# Fitting a nanobody to a DnaJ C-terminal domain

A lysine projects from a loop near the start of the target chain, offering a binder both a charged tip and a long hydrocarbon stem. The target is a chaperone DnaJ C-terminal domain-containing protein from Strongyloidea, possibly just one domain of it, and the binder is a nanobody. All structures and outcomes here are computed, and none has been confirmed by experiment.

Target sequence: MFQDKPHKVFKREACDIRYIHRISLRDALCGCTVEVPTLVGPSTTLRLDSVKPNTVRRITGKGLPNPKAPGHYGDLIVQFEVEFPSKPITDPLQRDQLMRILPPLSHA

Starting nanobody: QVQLQESGGGLVQAGGSLRLSCAASGSIFRILQTDWDRQAPGKQRELVATILINGGTDYADSVKGRFTISRDNAKNTVYLQMNSLKPEDTAVYYCNAQIYRRGYGLNDYWGQGTQVTVSS

Numbering runs sequentially along each chain, without an antibody scheme, and every swap is in the nanobody. The lysine, target K8, begins among binder Q33, D35, N96 and Q98. Nearby, target V9, F10, P37, L39, V40 and L64 provide nonpolar surface for the three binding loops, CDR1, CDR2 and CDR3.

## CDR1 and CDR2

Round 1 combines L32V, L52I and D108E, and the variant ranks about level with the start. V32 still lies against target F10 and L39, I52 keeps the contact with target V9, and the longer E108 reaches target K8. These conservative swaps appear tolerated together, but none is kept.

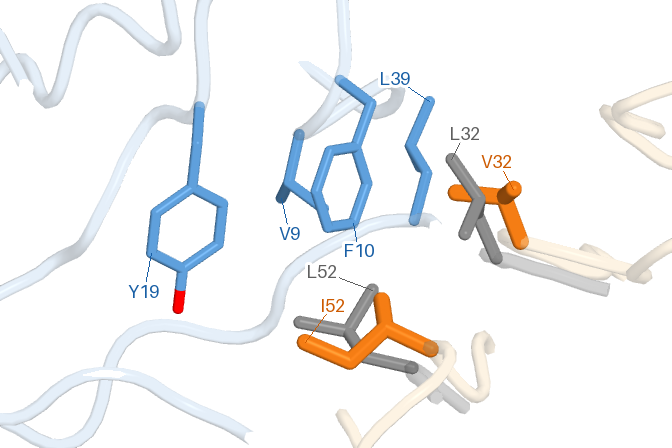
L32V and L52I beside target V9, F10, Y19 and L39, with old side chains gray, new ones orange and target residues blue. In every panel, a dashed line is a polar contact in that particular model; the discussion ignores those that don't recur across predictions.

Round 2 pairs F29M with L52I and gives a better predicted binder. M29 only grazes target V40, where the phenylalanine rested, while binder R30 now settles against that valine. I52 covers target V9 as leucine did. Neither swap can be credited alone, and both pass into the best design so far.

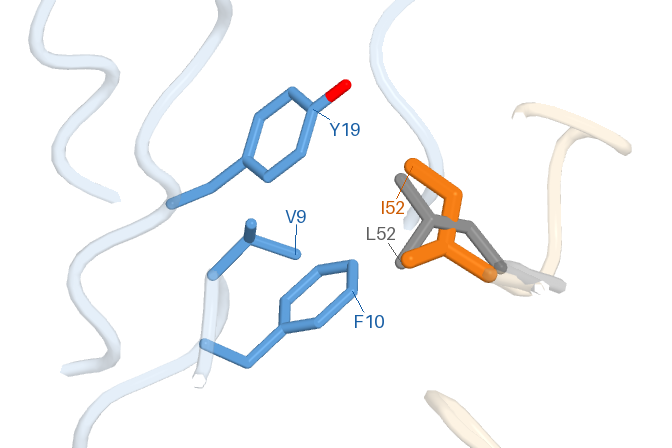
L52I with target V9, F10 and Y19.

With L32I, D35Q and D58W in round 3, predicted affinity decreases sharply. I32 keeps its partners, but the salt bridges from D35 to target K8 and from D58 to target R22 disappear. Q35 hardly reaches the lysine, W58 lies on target D4 and P6, and the nanobody shifts. Releasing both basic residues at once may explain the drop.

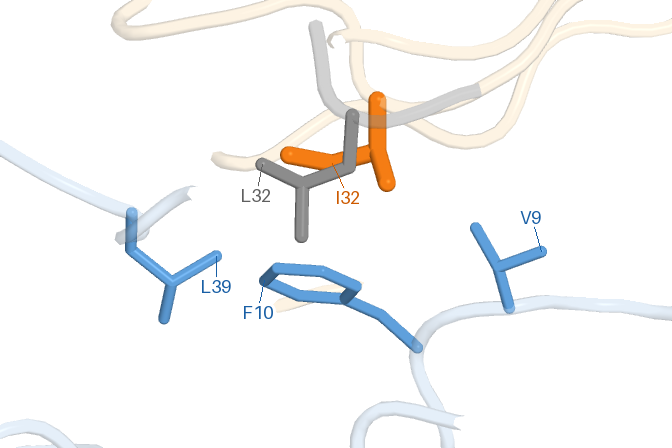
L32I with target V9, F10 and L39.

## The nonpolar surface and the neighboring lysine

Round 4 introduces I52Y, I53L and L106Q, and the variant ranks far lower. Previously, I52 touched target V9, I53 touched target F10 and P37, and L106 touched target I17. The variant cannot be placed reliably, so its contacts are unknown. Extra bulk at 52 and a polar group at 106 are plausible liabilities against nonpolar partners.

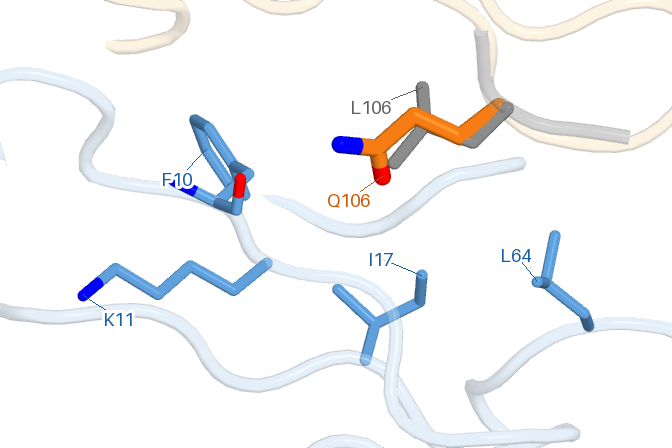
L106Q, overlaid on the earlier design's pose, with target F10, K11, I17 and L64.

L32K, D35S and Y100F make a much poorer predicted binder in round 5. Again, no trustworthy arrangement emerges. In the old pose, K32 would bring a charge against target F10 and L39, and S35 would probably fall short of target K8. F100 keeps the ring that met target L39, L64 and P65, making it chemically the mildest swap.

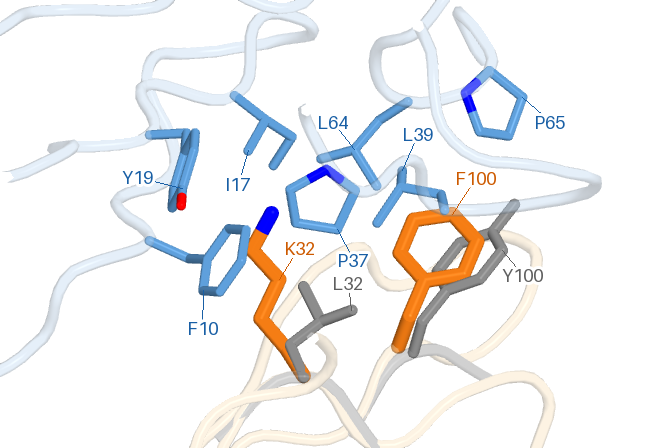
Y100F and L32K, overlaid on the earlier pose, with target F10, I17, Y19, P37, L39, L64 and P65.

The round 6 variant, D35R with D108G, underperforms badly in silico. D35 had paired with target K8 while D108 lay at the edge of contact, and the new complex has no dependable pose. Removing both acids and adding a positive charge probably makes these surroundings inhospitable to lysine.

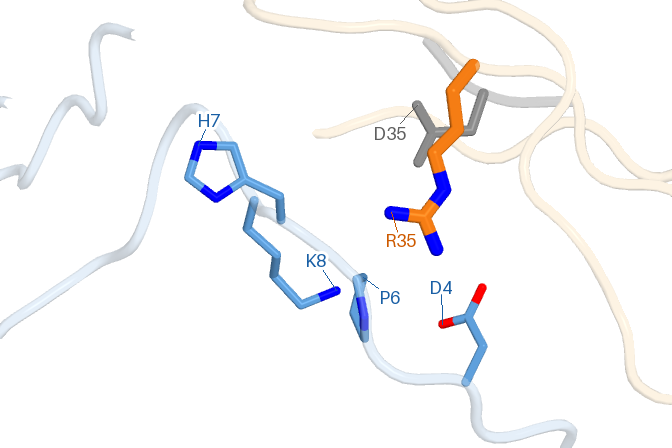
D35R with target D4, P6, H7 and K8.

Round 7 brings R30F, I53L and Y100L, and predicted affinity decreases. R30 had hydrogen-bonded to the backbone of target T38, L39 and G41. A phenyl ring cannot do this, and F30 merely rests on target L39. L100 retains only target L64. Although L53 adds a contact with target L39 in the shifted pose, the new packing seems not to repay the losses.

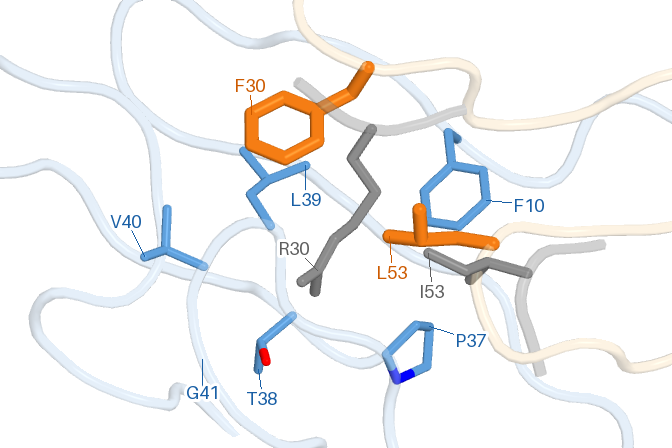
R30F and I53L with target F10, P37, T38, L39, V40 and G41.

## Around the target's K8 loop

After I52V and Q98W in round 8, the design ranks much lower. Q98 had fitted against target K8 and F10 while hydrogen-bonding to the latter's backbone, and I52 had covered target V9. Tryptophan may be too broad and rigid for the glutamine's place, although the variant's pose is too uncertain to show it.

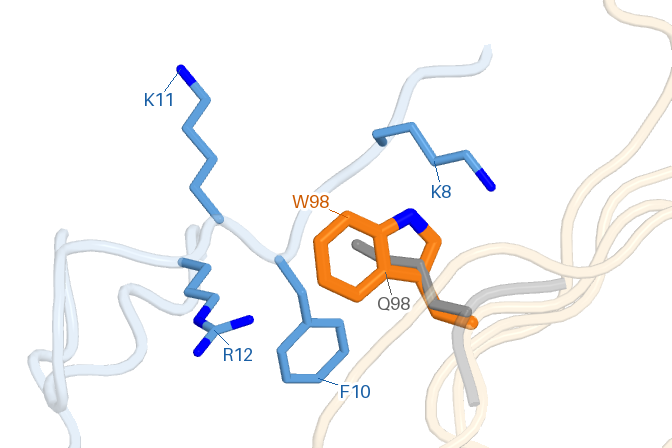
Q98W with target K8, F10, K11 and R12.

Round 9 tries D35K and Q98E, giving a far poorer predicted binder. E98 takes over the salt bridge to target K8 but lacks the bond to the target F10 backbone, and K35 only brushes target H7. Binder Q33 and N96 also lose their contacts with the target lysine. A relocated charge pair apparently cannot replace this network.

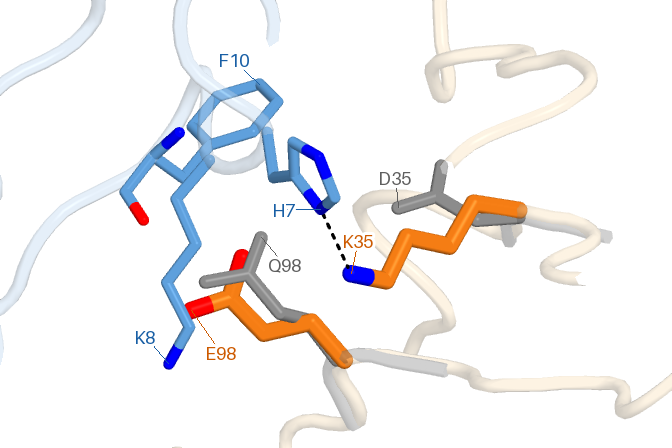
Q98E and D35K with target H7, K8 and F10.

In round 10, L32I, D35N and D58S decrease predicted affinity steeply. I32 holds its contacts, but N35 finds no stable partner and S58 scarcely reaches target P6. The salt bridges to target K8 and R22 are gone, binder N96 loses its hydrogen bond, and the pose moves. As in round 3, giving up both charge pairs with little in return is a likely cause.

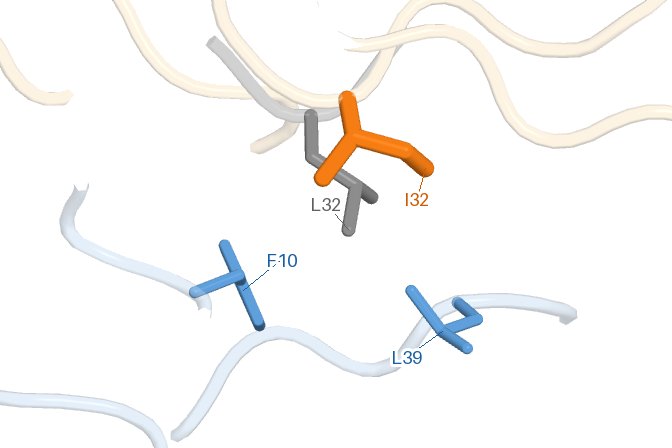
L32I with target F10 and L39.

Round 11 makes the swaps Q33E and Q98A, and the variant underperforms in silico. A98 is too short to keep the glutamine's contacts with target K8 and F10. E33 now bonds to the backbone of target V9 and F10, where Q33 bonded to target H7 and V9. This seems incomplete compensation, and binder N54 also loses its hydrogen bond to target Y19.

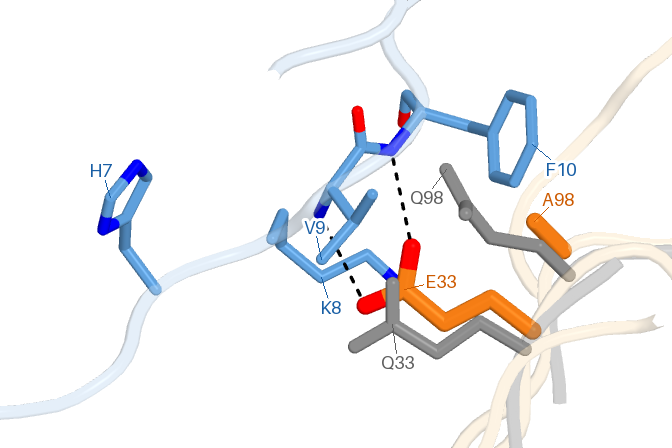
Q33E and Q98A with target H7, K8, V9 and F10.

## Target F10 and its neighbors

L32P, I52A and N54Q rank far lower in round 12. P32 keeps target F10 but loses target L39, A52 almost lets go of target V9, and Q54 trades the bond to target Y19 for contact with target P37. The nanobody shifts, and its R30 stops packing against target L39 and V40. The smaller side chains probably underfill the interface, and proline may also distort CDR1.

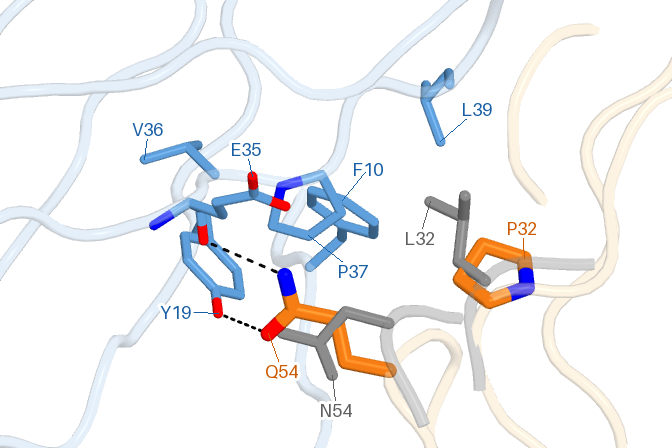
N54Q and L32P with target F10, Y19, E35, V36, P37 and L39.

Round 13 alters CDR3 with Q98R, Y100I and G105Y, producing a poorer predicted binder. R98 reproduces the glutamine's contacts, and Y105 finds no lasting partner. I100 touches target L39 but no longer spans to target L64 and P65. That shorter reach may contribute, as may the lost backbone bond from binder L106 to target R12.

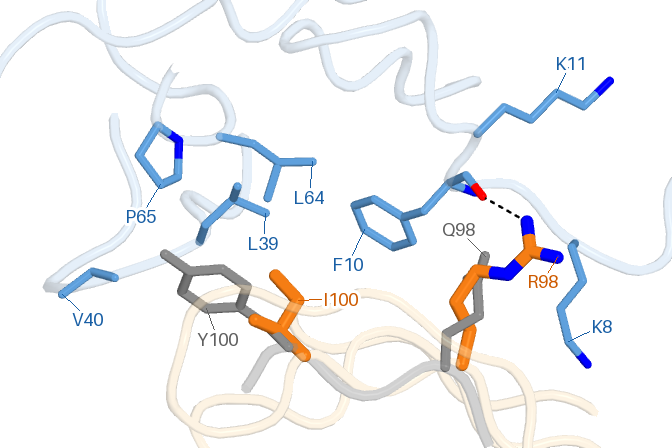
Q98R and Y100I with target K8, F10, K11, L39, V40, L64 and P65.

When round 14 combines L32I and N96T, predicted affinity decreases. I32 still meets target F10 and L39, but T96 does not make the asparagine's hydrogen bond to target K8. Binder Q33 and D35 lose their hold on the lysine too, suggesting that the cost lies in leaving it poorly enclosed.

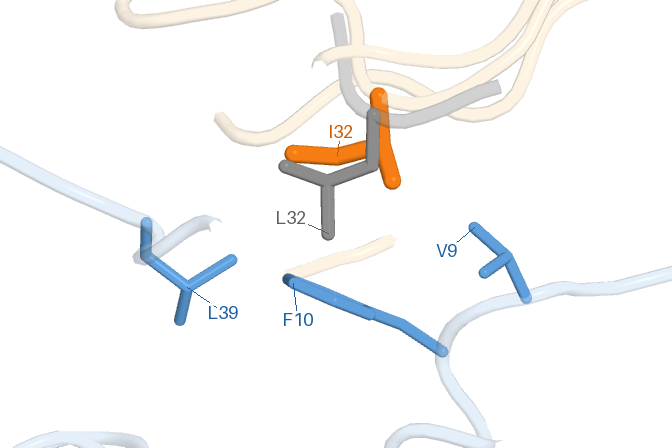
L32I beside target V9, F10 and L39.

Round 15 couples Q33E with Q98E, and the design underperforms by a wide margin in silico. E98 still lies against target K8 and F10 but, lacking an amide donor, loses the backbone hydrogen bond. E33 makes the same contacts as in round 11. Since those variants differ only at 98, glutamate appears less suitable there than alanine in this setting, perhaps because it crowds negative charges together.

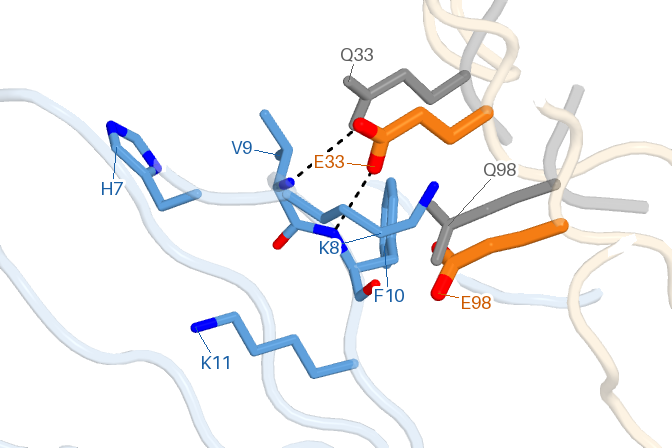
Q33E and Q98E with target H7, K8, V9, F10 and K11.

## CDR1 and CDR3

Round 16 brings M29F, D35M and R102G, and the variant outperforms the best design so far in silico. F29 regains target V40. M35 packs against target K8 in place of the salt bridge, and binder N96 loses its bond to that lysine. G102, like the arginine before it, has no steady contact, but nearby Y104 gains a backbone hydrogen bond to target R12 and rests on target P67.

The lysine still has a charged partner, because binder D108 forms a salt bridge with it in this design. Methionine may suit its hydrocarbon stem, and glycine may let CDR3 settle, but their effects cannot be separated. All three swaps are carried forward.

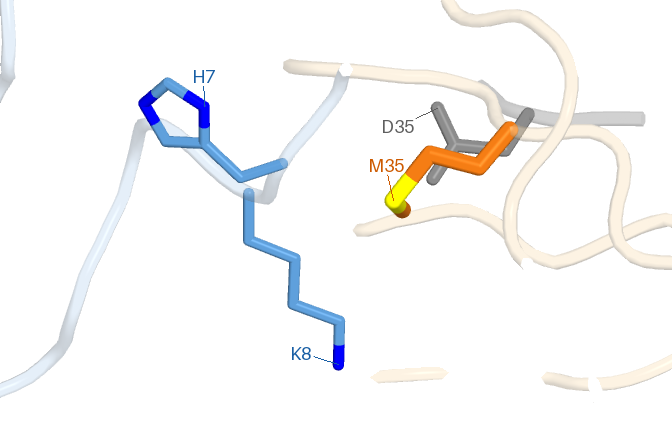
D35M with target H7 and K8.

With F29Y and L106A in round 17, the design ranks lower. Y29 sits on target V40 just as phenylalanine did. L106 had packed against target I17 and L64 and made a backbone bond to target R12, whereas A106 only skims target L64. The contacts point to the shortened side chain as the likelier cause.

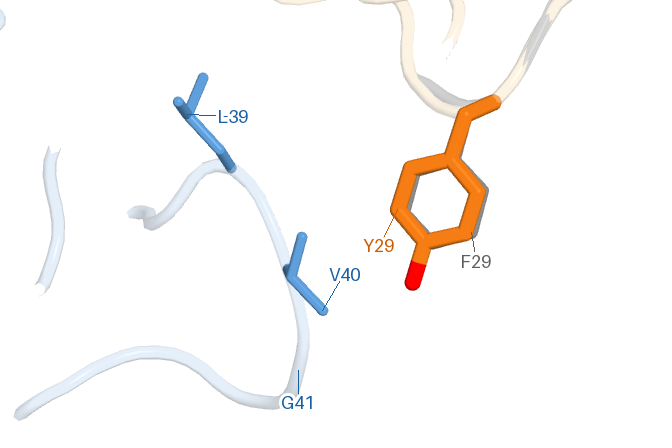
F29Y with target L39, V40 and G41.

Round 18 tests L32I and Y100S, and predicted affinity decreases greatly. I32 keeps the usual partners. S100 hydrogen-bonds to the backbone of target L39 but gives up the ring's packing on target L39 and L64, while binder I53 and Q98 stop packing on target F10. The new polar bond seems a poor exchange for so much nonpolar contact.

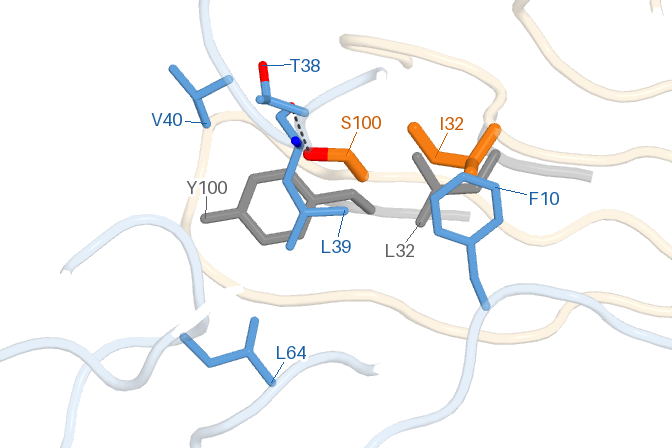
L32I and Y100S with target F10, T38, L39, V40 and L64.

F29L, I52Y and D108N yield a much poorer predicted binder in round 19. The replaced residues had engaged target V40, V9 and K8, respectively, and the variant has no reliable pose. Neutral N108 cannot form the salt bridge. Tyrosine at 52 also accompanied an uncertain pose in round 4, which hints at crowding, though it is never tested alone.

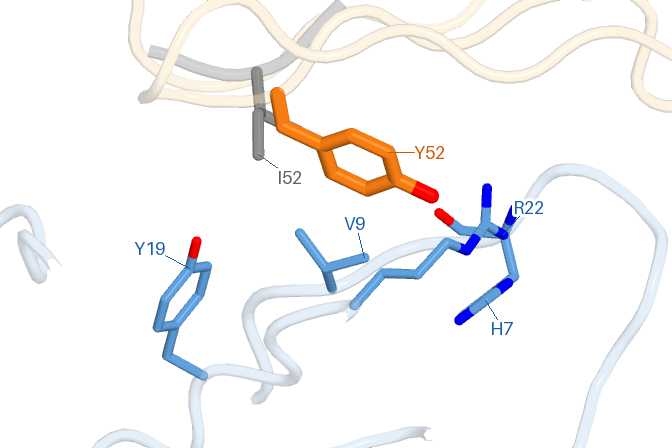
I52Y, overlaid on the earlier pose, with target H7, V9, Y19 and R22.

## The whole interface

The best design overall comes from round 16 and ranks far higher than the start, with a confidently predicted interface. It carries L52I, D35M and R102G, position 29 having returned to phenylalanine.

Final nanobody: QVQLQESGGGLVQAGGSLRLSCAASGSIFRILQTMWDRQAPGKQRELVATIIINGGTDYADSVKGRFTISRDNAKNTVYLQMNSLKPEDTAVYYCNAQIYRGGYGLNDYWGQGTQVTVSS

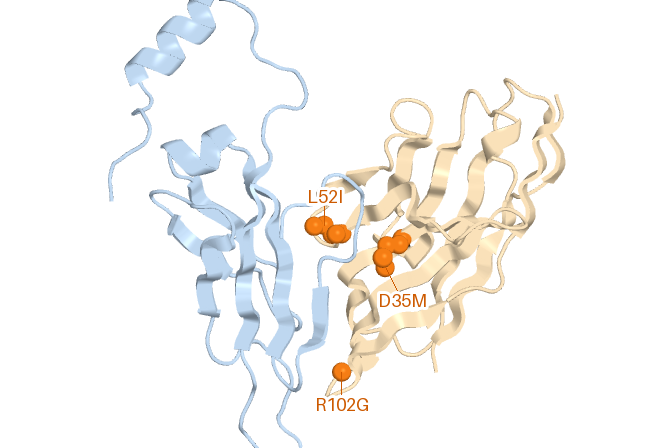
The final complex, with the target pale blue, the binder pale orange and side chains that differ from the start as orange spheres.

The predictions favor a binder that engages both the stem and the charge of target K8, here with Q33 and M35 alongside it and D108 as its acidic partner. They also favor polar side chains that reach the target's backbone, namely R30, Q33 and Q98, supported by N54 at target Y19 and D58 at target R22.

Across the nonpolar surface, the preference is for medium aliphatic side chains at binder positions 32, 52 and 53 to cover target V9, F10, P37 and L39. An aromatic ring at binder 100 spans target L39 and L64, and leucine at binder 106 reaches target I17 and L64. Binder F29 and Y104 extend the contact to target V40, P65 and P67.

Because the swaps come in groups, the warnings are inferences. In the binder, the predictions disfavor positive or neutral polar residues at 35, glutamate or tryptophan at 98, lysine or proline at 32, tyrosine at 52, and small side chains at 100 or 106. Above all, they favor designs that keep the target lysine enclosed while preserving the backbone hydrogen bonds and nonpolar packing around it.